Mutations in a nanobody designed against NapD

The target was the chaperone NapD from Oceanospirillales, and the sequence used may represent a single domain of the protein.

Target sequence: MSKCTQQPIDICGLVILSKPDLMPQVKQQLTSIPGLVIHACDESGRMAVTIEDTSITNKNHLPTPVVDNIDNIWSIRGVVDVSLAYSHCE

Starting nanobody sequence: EVQLQASGGGFVQPGGSLRLSCAASGADLDYGSFGWFRQAPGKEREFVSAINLGNRERHYYADSVKGRFTISRDNSKNTVYLQMNSLRAEDTATYYCAWGVIFLRGGNYQYWGQGTQVTVSS

Predicted structure:
Amino acid sequence: MSKCTQQPIDICGLVILSKPDLMPQVKQQLTSIPGLVIHACDESGRMAVTIEDTSITNKNHLPTPVVDNIDNIWSIRGVVDVSLAYSHCE
Amino acid sequence: EVQLQASGGGFVQPGGSLRLSCAASGADLDYGSFGWFRQAPGKEREFVSAINLGNRERHYYADSVKGRFTISRDNSKNTVYLQMNSLRAEDTATYYCAWGVIFLRGGNYQYWGQGTQVTVSS
């Protein structure tokens, strides 16, 4: 369990499981999440991603905390599971 | 395809309450996000509140409205609500509801309703 769940999170590594048939659409929608990078995916619908805090780099957009963007993954149609692989605070 | 209708605005004295409604048609309340935004004359549109749907419902509020406003939904009526209590003059604005796949505080939602005017004045 990461102790960073009680502190601001700078970056998280996640494994996203999508329905395989919906993975292309899920990938497209994931690219709209600030600070999210897709590093790998497979045909079973699993995707390895990182999300980092972008709050200090874009004065023209209101920042969204990393934890809110993790919640955004859950609102995407086709997402079955989101699992924390690692996190870094500070 | 998605149509949103905001209602419930009006005139109210400071300290009063209003409930805004956003009736949705064509929207899927099983996923995505509803957002409430407001714009006062001469100001940029700003985030007020949002509800993320899907497998993990979450509620979000701007700091300026926390503790005073409550977002909620009624799936049987396909409607999202914003209960606004302890209203202040600075809450005066046109309020807009929006729906999209994800929540973005900056308001890059795909679908927007017509605004409803909220005026808080003595």
């Amino acid at each position: 369990m990461s102790k960073c769940t009680q502190q601001p999170i700078d970056i998280c590594g996640l494994v996203i499981l999508s329905k395989p048939d919906l993975m292309p659409q899920v990938k497209q929608q994931l690219t709209s999440i600030p600070g999210l990078v897709i590093h790998a995916c497979d045909e079973s619908g699993r995707m390895a991603v990182t999300i980092e805090d972008t709050s200090i780099t874009n004065k023209n957009h209101l920042p969204t905390p990393v934890v809110d963007n993790i919640d955004n993954i859950w609102s995407i149609r086709g997402v079955v599971d989101v699992s924390l692989a690692y996190s870094h605070c500070e | 395809e998605v149509q949103l209708q905001a209602s419930g605005g009006g005139f109210v004295q400071p300290g009063g309450s209003l409930r805004l409604s956003c009736a949705a048609s064509g929207a899927d309340l099983d996923y995505g996000s509803f957002g409430w935004f407001r714009q006062a004359p001469g100001k940029e549109r700003e985030f007020v509140s949002a509800i993320n749907l899907g497998n993990r419902e979450r509620h979000y509020y701007a700091d300026s409205v926390k503790g005073r406003f409550t977002i909620s939904r009624d799936n049987s009526k396909n409607t999202v609500y914003l209960q606004m209590n302890s209203l202040r003059a600075e809450d005066t604005a046109t309020y807009y509801c929006a729906w999209g796949v994800i929540f973005l505080r900056g308001g890059n939602y795909q679908y927007w309703g017509q605004g409803t005017q909220v005026t808080v004045s003595s």

The site comprised target residues Q29, S32, D68, N69, D71, N72, W74 and S75 in helices, and I33, P34, L62, P63, T64, P65 and I76 in loops. All structures and changes in binding were computed, not measured. Residues are numbered sequentially along each chain, without an antibody numbering scheme. Every mutation was made in the nanobody, on the best design so far. At the outset this was the starting sequence, which could not be placed reliably on the target.

Trial 1. R56K, in CDR2, was predicted to make the nanobody bind the target worse. Lysine retained the positive charge but replaced the flat guanidinium group with a small amine. Neither design had a dependable position on the target, so no contact could account for the difference. The starting design was kept.

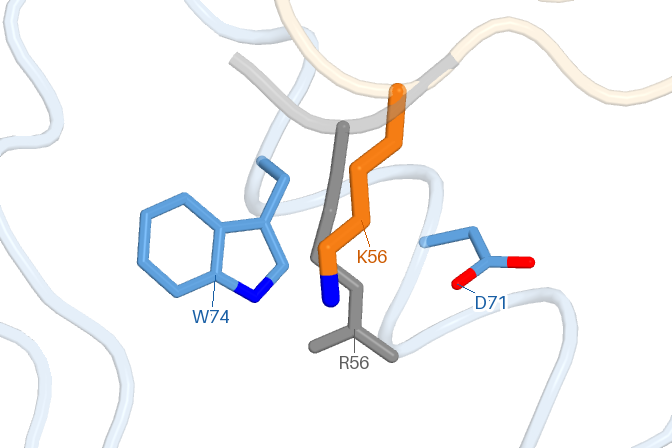
R56K near target D71 and W74, with the old side chain in gray, the new one in orange and target residues in blue. Throughout, dashed lines are the polar contacts of just the one model drawn; the text goes by what most predictions agree on, which may be fewer bonds.

Trial 2. With F103M/R105D in place, predicted binding fell. These mutations replaced an aromatic ring in CDR3 with a flexible chain and reversed a nearby charge. An added acid might have been unwelcome at a site that already held D68 and D71, but the binding mode remained unresolved and the two effects could not be separated. Neither mutation was retained.

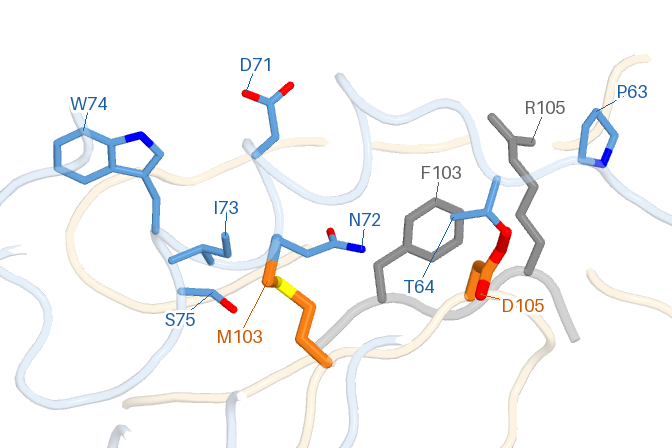
F103M/R105D, shown with target P63, T64 and D71 through S75.

Trial 3. The D28R/F103L variant was predicted to bind about as tightly as the starting design. Contacts could now be assigned: L103 in CDR3 lay against target D68, and its backbone formed a hydrogen bond with target N72. R28 in CDR1 made no consistent contact. The better-defined placement brought no clear gain, and the starting design remained the best so far.

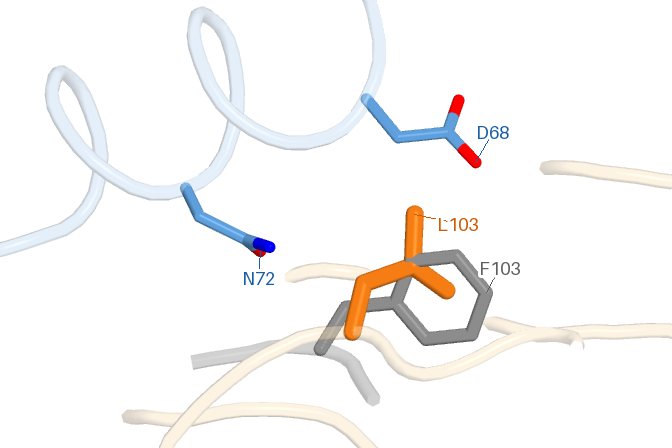
F103L beside target D68 and N72.

Trial 4. Relative to the starting design, N55W/V101Y lowered the predicted affinity. The mutations put large aromatic side chains into CDR2 and CDR3. Such rings can bury considerable surface when they find a matching recess, but this variant, like its parent, had no well-defined placement. The cause of the decline was therefore unclear, and both mutations were discarded.

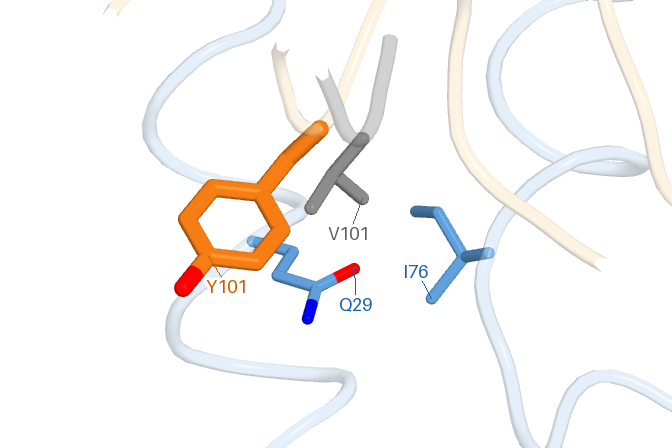
V101Y, shown with target Q29 and I76.

Trial 5. Y31R/I102F made the nanobody bind far better in the prediction. The previously uncertain complex became well defined, with F102 in CDR3 packed against target Q29, S32, I33, N72 and I76. R31 in CDR1 only grazed target Q29. The two target isoleucines offered a nonpolar patch suited to a phenyl ring, which suggested an anchoring role for F102, although neither mutation was tested alone. Both were carried forward in the new best design.

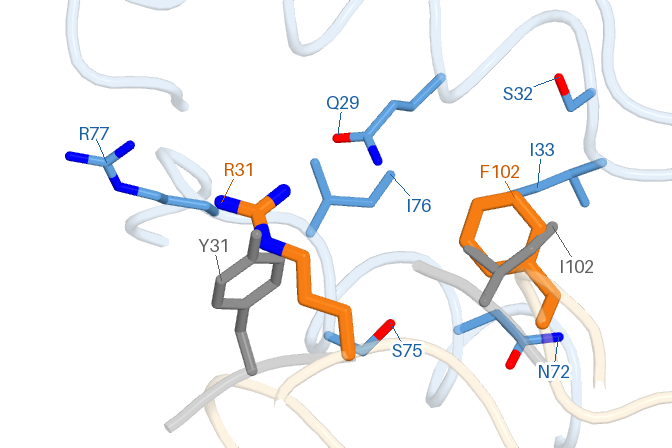
Y31R/I102F with the surrounding target residues, including Q29, S32, I33, N72 and I76.

Trial 6. With N55F/N108I in place, predicted binding fell sharply. In the parent, N55 in CDR2 had formed a hydrogen bond with the backbone of target I76, and N108 in CDR3 had rested against target L62. The variant could no longer be positioned reliably. A phenylalanine side chain cannot supply the hydrogen bond, which was one plausible cause, but a contribution from N108I could not be excluded. Both asparagines were kept.

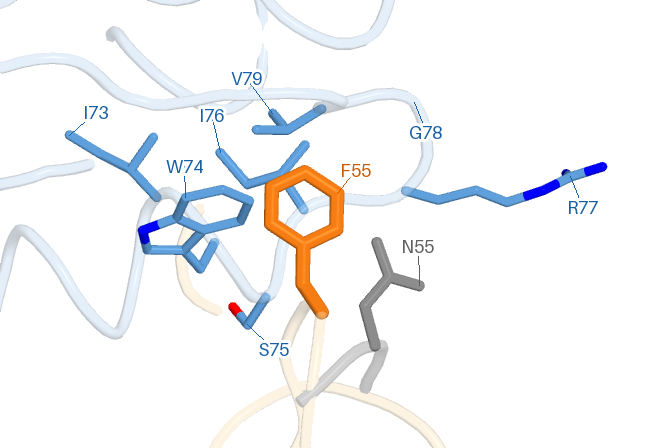
N55F near target I73 through V79, with the variant superimposed on the earlier design's pose.

Trial 7. The complex with the N52L variant was predicted to be tighter than that with the best design so far. N52 in CDR2 had been hydrogen-bonded to target N72, whereas L52 packed against target D71, N72 and S75. Although these residues are polar, their carbon atoms can support a nonpolar side chain. Leucine, close to asparagine in size, apparently gained more by covering this helical surface than it lost with the hydrogen bond. N52L was carried forward.

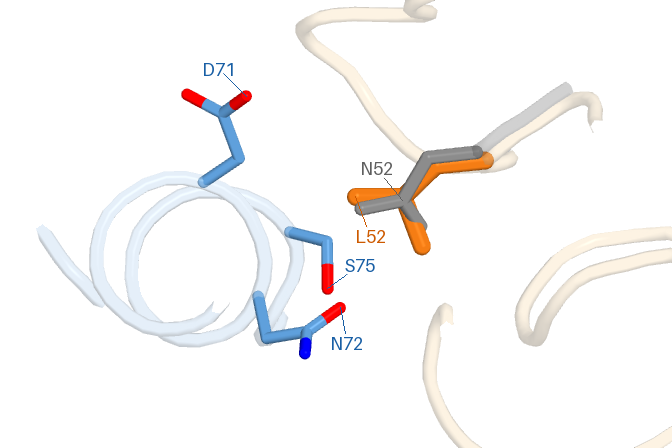
N52L beside target D71, N72 and S75.

Trial 8. Against the best design so far, F102L left the predicted affinity about level. L102 still packed against target I33 and N72, but lacked the contacts that the ring had made with Q29, S32 and I76. Nanobody L52 also lost its contact with target N72. The tolerance of these losses suggested that nonpolar packing at I33 and N72 was the more important part of the role of position 102. With no clear gain, F102 was retained.

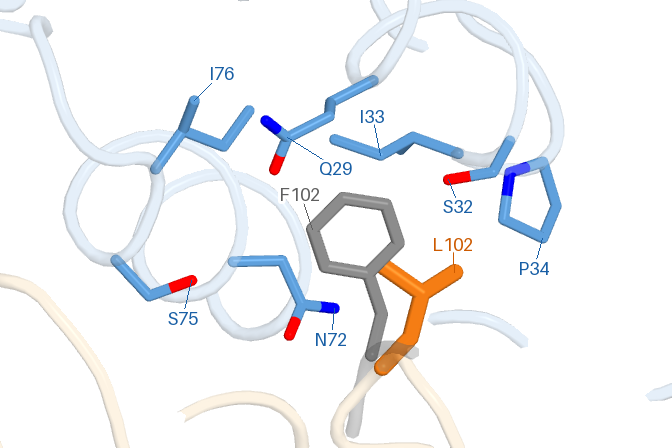
F102L among target Q29, S32, I33, P34, N72, S75 and I76.

Trial 9. L52Y was predicted to make the nanobody bind much worse. Leucine had fitted against target D71, N72 and S75, but with tyrosine no dependable binding mode was found. The longer, rigid side chain was probably too large for a position so close to the target helix. L52 was kept.

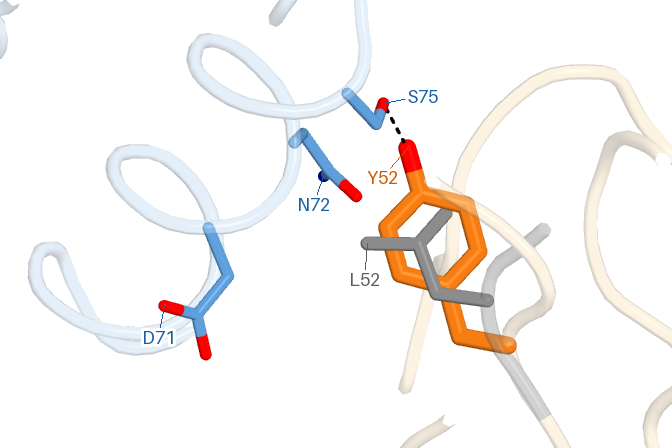
L52Y, shown with target D71, N72 and S75.

Trial 10. With F102Y in place, predicted binding dropped steeply. Y102 formed a hydrogen bond with the backbone of target S32 and packed against S32, I33, P34 and N72, while the contacts of F102 with Q29 and I76 were lost. Elsewhere, nanobody N55 gained a backbone-to-backbone hydrogen bond with target S75, and nanobody L52 lost contact with target N72. The same packing losses had been tolerated with F102L, so they did not explain the decline on their own. More plausibly, the added hydroxyl displaced the ring or was costly to bury beside a nonpolar patch. The mutation was not adopted, despite its new hydrogen bonds.

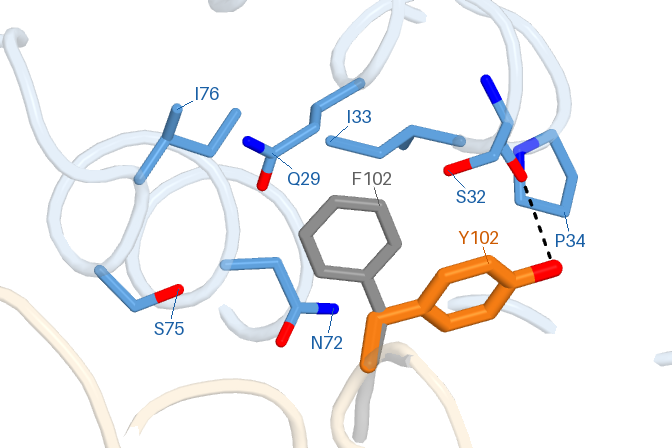
F102Y among target Q29, S32, I33, P34, N72, S75 and I76.

Trial 11. The F103Y variant was predicted to bind much less tightly than the best design so far. F103 had packed against target D68, with its backbone hydrogen-bonded to target N72. In the variant the nanobody shifted on the target, and Y103 had no persistent contact. Because tyrosine could have made the same backbone bond, the result suggested that the extra hydroxyl was not accommodated in the original arrangement. F103 was retained.

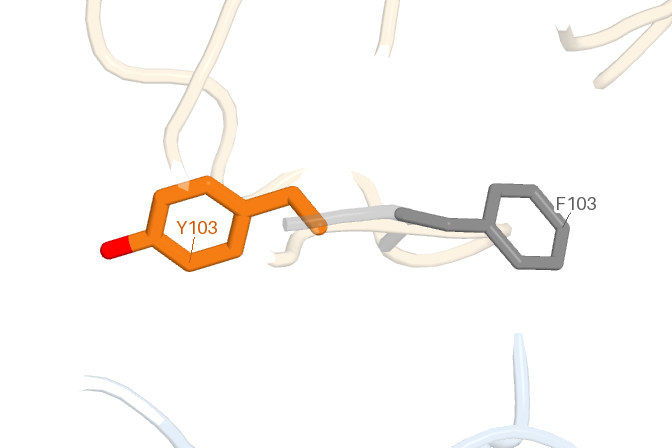
F103Y, with the old nanobody superimposed on the new pose and no target residue near enough to be drawn.

Trial 12. Compared with the best design so far, R56V/G106M greatly lowered the predicted affinity. R56 had lain against target W74, and G106 in CDR3 had brushed target L62 and P63. The variant had no reliable placement. Arginine can pair its long chain and positive charge with a tryptophan ring, an interaction that valine cannot reproduce. Methionine may also have crowded the target loop or restricted a turn that needed glycine. The effects were not separable, and both mutations were dropped.

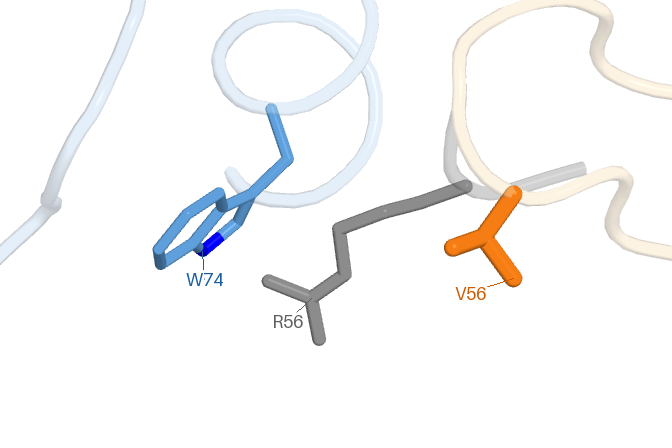
R56V near target W74, with the variant superimposed on the earlier design's pose.

Trial 13. L52N/G106R was predicted to make binding far worse. The parent's L52 packing on target D71, N72 and S75 and the light contact of G106 with target L62 and P63 gave way to an unresolved complex. L52N reversed the favorable mutation of trial 7, so some decline was expected. However, the design from trial 5 had held a defined position with N52, which suggested that a large side chain at position 106 added to the loss. The best design so far was unchanged.

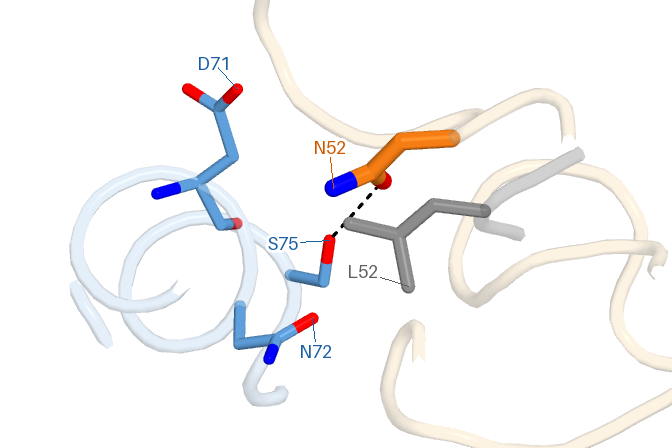
L52N, shown with target D71, N72 and S75.

Trial 14. With G54N in place, predicted binding fell substantially. G54 in CDR2 had made only marginal contact with target S75. N54 packed against that residue, while nanobody L52 lost its contact with target N72. That loss had been tolerated in trial 8, so the contacts alone did not explain the outcome. Glycine may have permitted a loop conformation or a close approach that a side chain hindered. G54 was kept.

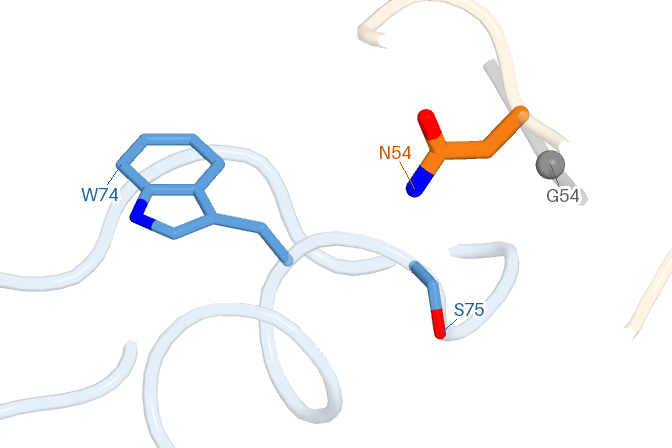
G54N beside target W74 and S75.

Trial 15. The complex with the V101L/L104F variant was predicted to be tighter than that with the best design so far. Position 101 in CDR3 had no consistent target contact as either valine or leucine. L104 had packed against target P34, whereas F104 reached both P34 and T64, and neighboring nanobody R105 gained packing against target P65. Aromatic rings often sit well against proline, and the larger side chain appeared to bridge two target loops. This made L104F the likelier source of the gain, although an indirect effect of V101L remained possible. Both mutations were carried forward.

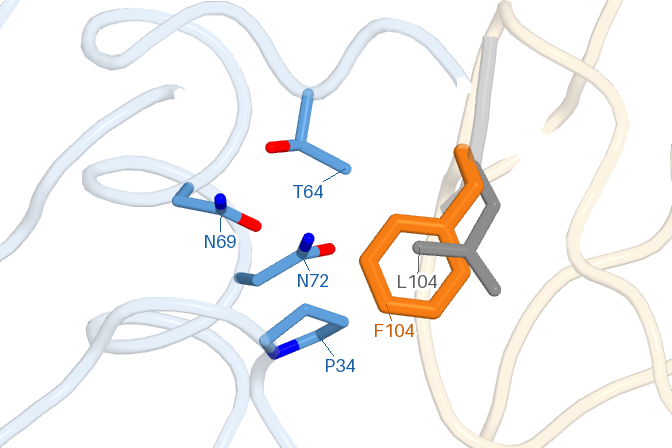
L104F, shown with target P34, T64, N69 and N72.

Trial 16. Relative to the best design so far, L52N/F103L lowered the predicted affinity by a wide margin. L52 had packed against target D71, N72 and S75, and F103 had contacted target D68 and, through its backbone, N72. With both replaced, the nanobody could not be placed with confidence. L103 had made the same contacts as F103 in trial 3, but in a different background. Removing nonpolar surface at two positions facing the same stretch of helix may have been more than the interface could tolerate. Neither mutation was retained.

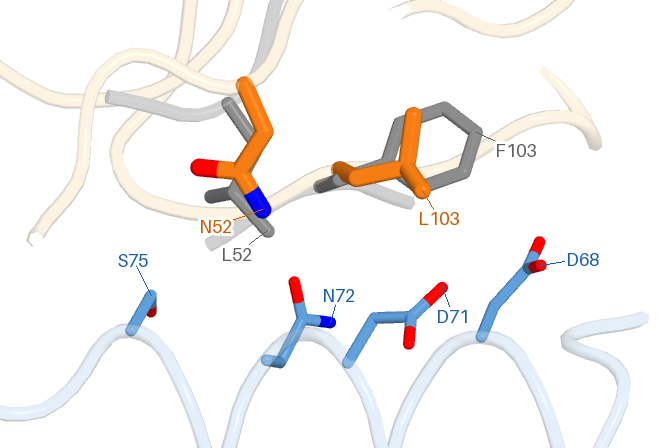
L52N/F103L, shown with target D68, D71, N72 and S75.

Trial 17. L52S/R56K made the nanobody bind much worse in the prediction. The nanobody moved on the target, and neither S52 nor K56 held a stable contact, so their predecessors' packing against target D71, N72, S75 and W74 was lost. Serine was probably too small and polar to replace leucine, and lysine lacked the flat group with which arginine can cover an indole ring. R56K alone had also been unfavorable in trial 1, although its share of the loss here was unknown. Both mutations were discarded.

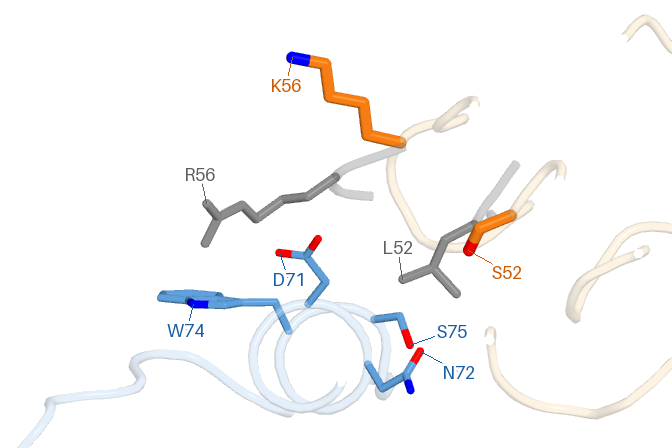
L52S/R56K, shown with target D71, N72, W74 and S75.

The best design overall was that from trial 15, which carried Y31R/N52L/V101L/I102F/L104F. It was predicted to bind far better than the starting nanobody, through a confidently modelled interface.

Final nanobody sequence: EVQLQASGGGFVQPGGSLRLSCAASGADLDRGSFGWFRQAPGKEREFVSAILLGNRERHYYADSVKGRFTISRDNSKNTVYLQMNSLRAEDTATYYCAWGLFFFRGGNYQYWGQGTQVTVSS

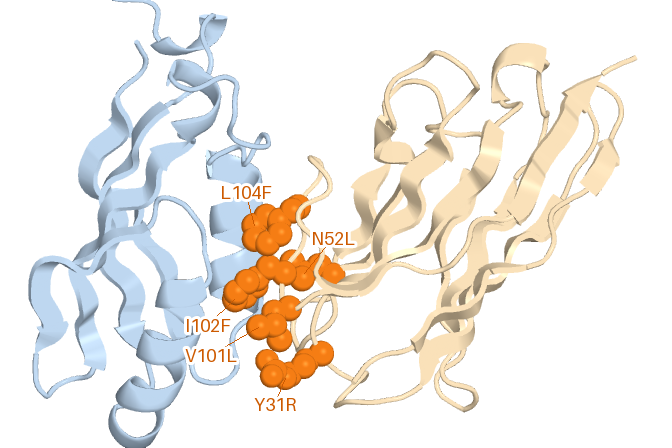
The final complex, with the target in pale blue, the nanobody in pale orange and the side chains that differ from the starting design as orange spheres.

Taken together, the predictions favored a nonpolar stretch of CDR3 at the center of the interface. Position 102 needed a hydrophobic side chain against target I33 and N72, with phenylalanine and leucine about equally suitable. F103 packed against target D68 and formed a backbone hydrogen bond with N72, while F104 spanned target P34 and T64. R105 added packing against target P65 and a salt bridge with D68. In CDR2, the predictions favored a medium-sized aliphatic residue, leucine, at position 52 against target D71, N72 and S75, and arginine at position 56 against target W74. Framework Y60 supplied a hydrogen bond to target D71 but was never varied.

The predictions disfavored tyrosine at positions 52, 102 and 103, a small polar residue at position 52, and replacement of G54 by asparagine. On weaker evidence from paired mutations, they also favored keeping N55, G106 and N108 and avoiding an acid at position 105. Overall, the modelled site favored closely fitted nonpolar side chains flanked by arginines, and an extra hydrogen bond did not make up for a poorer fit.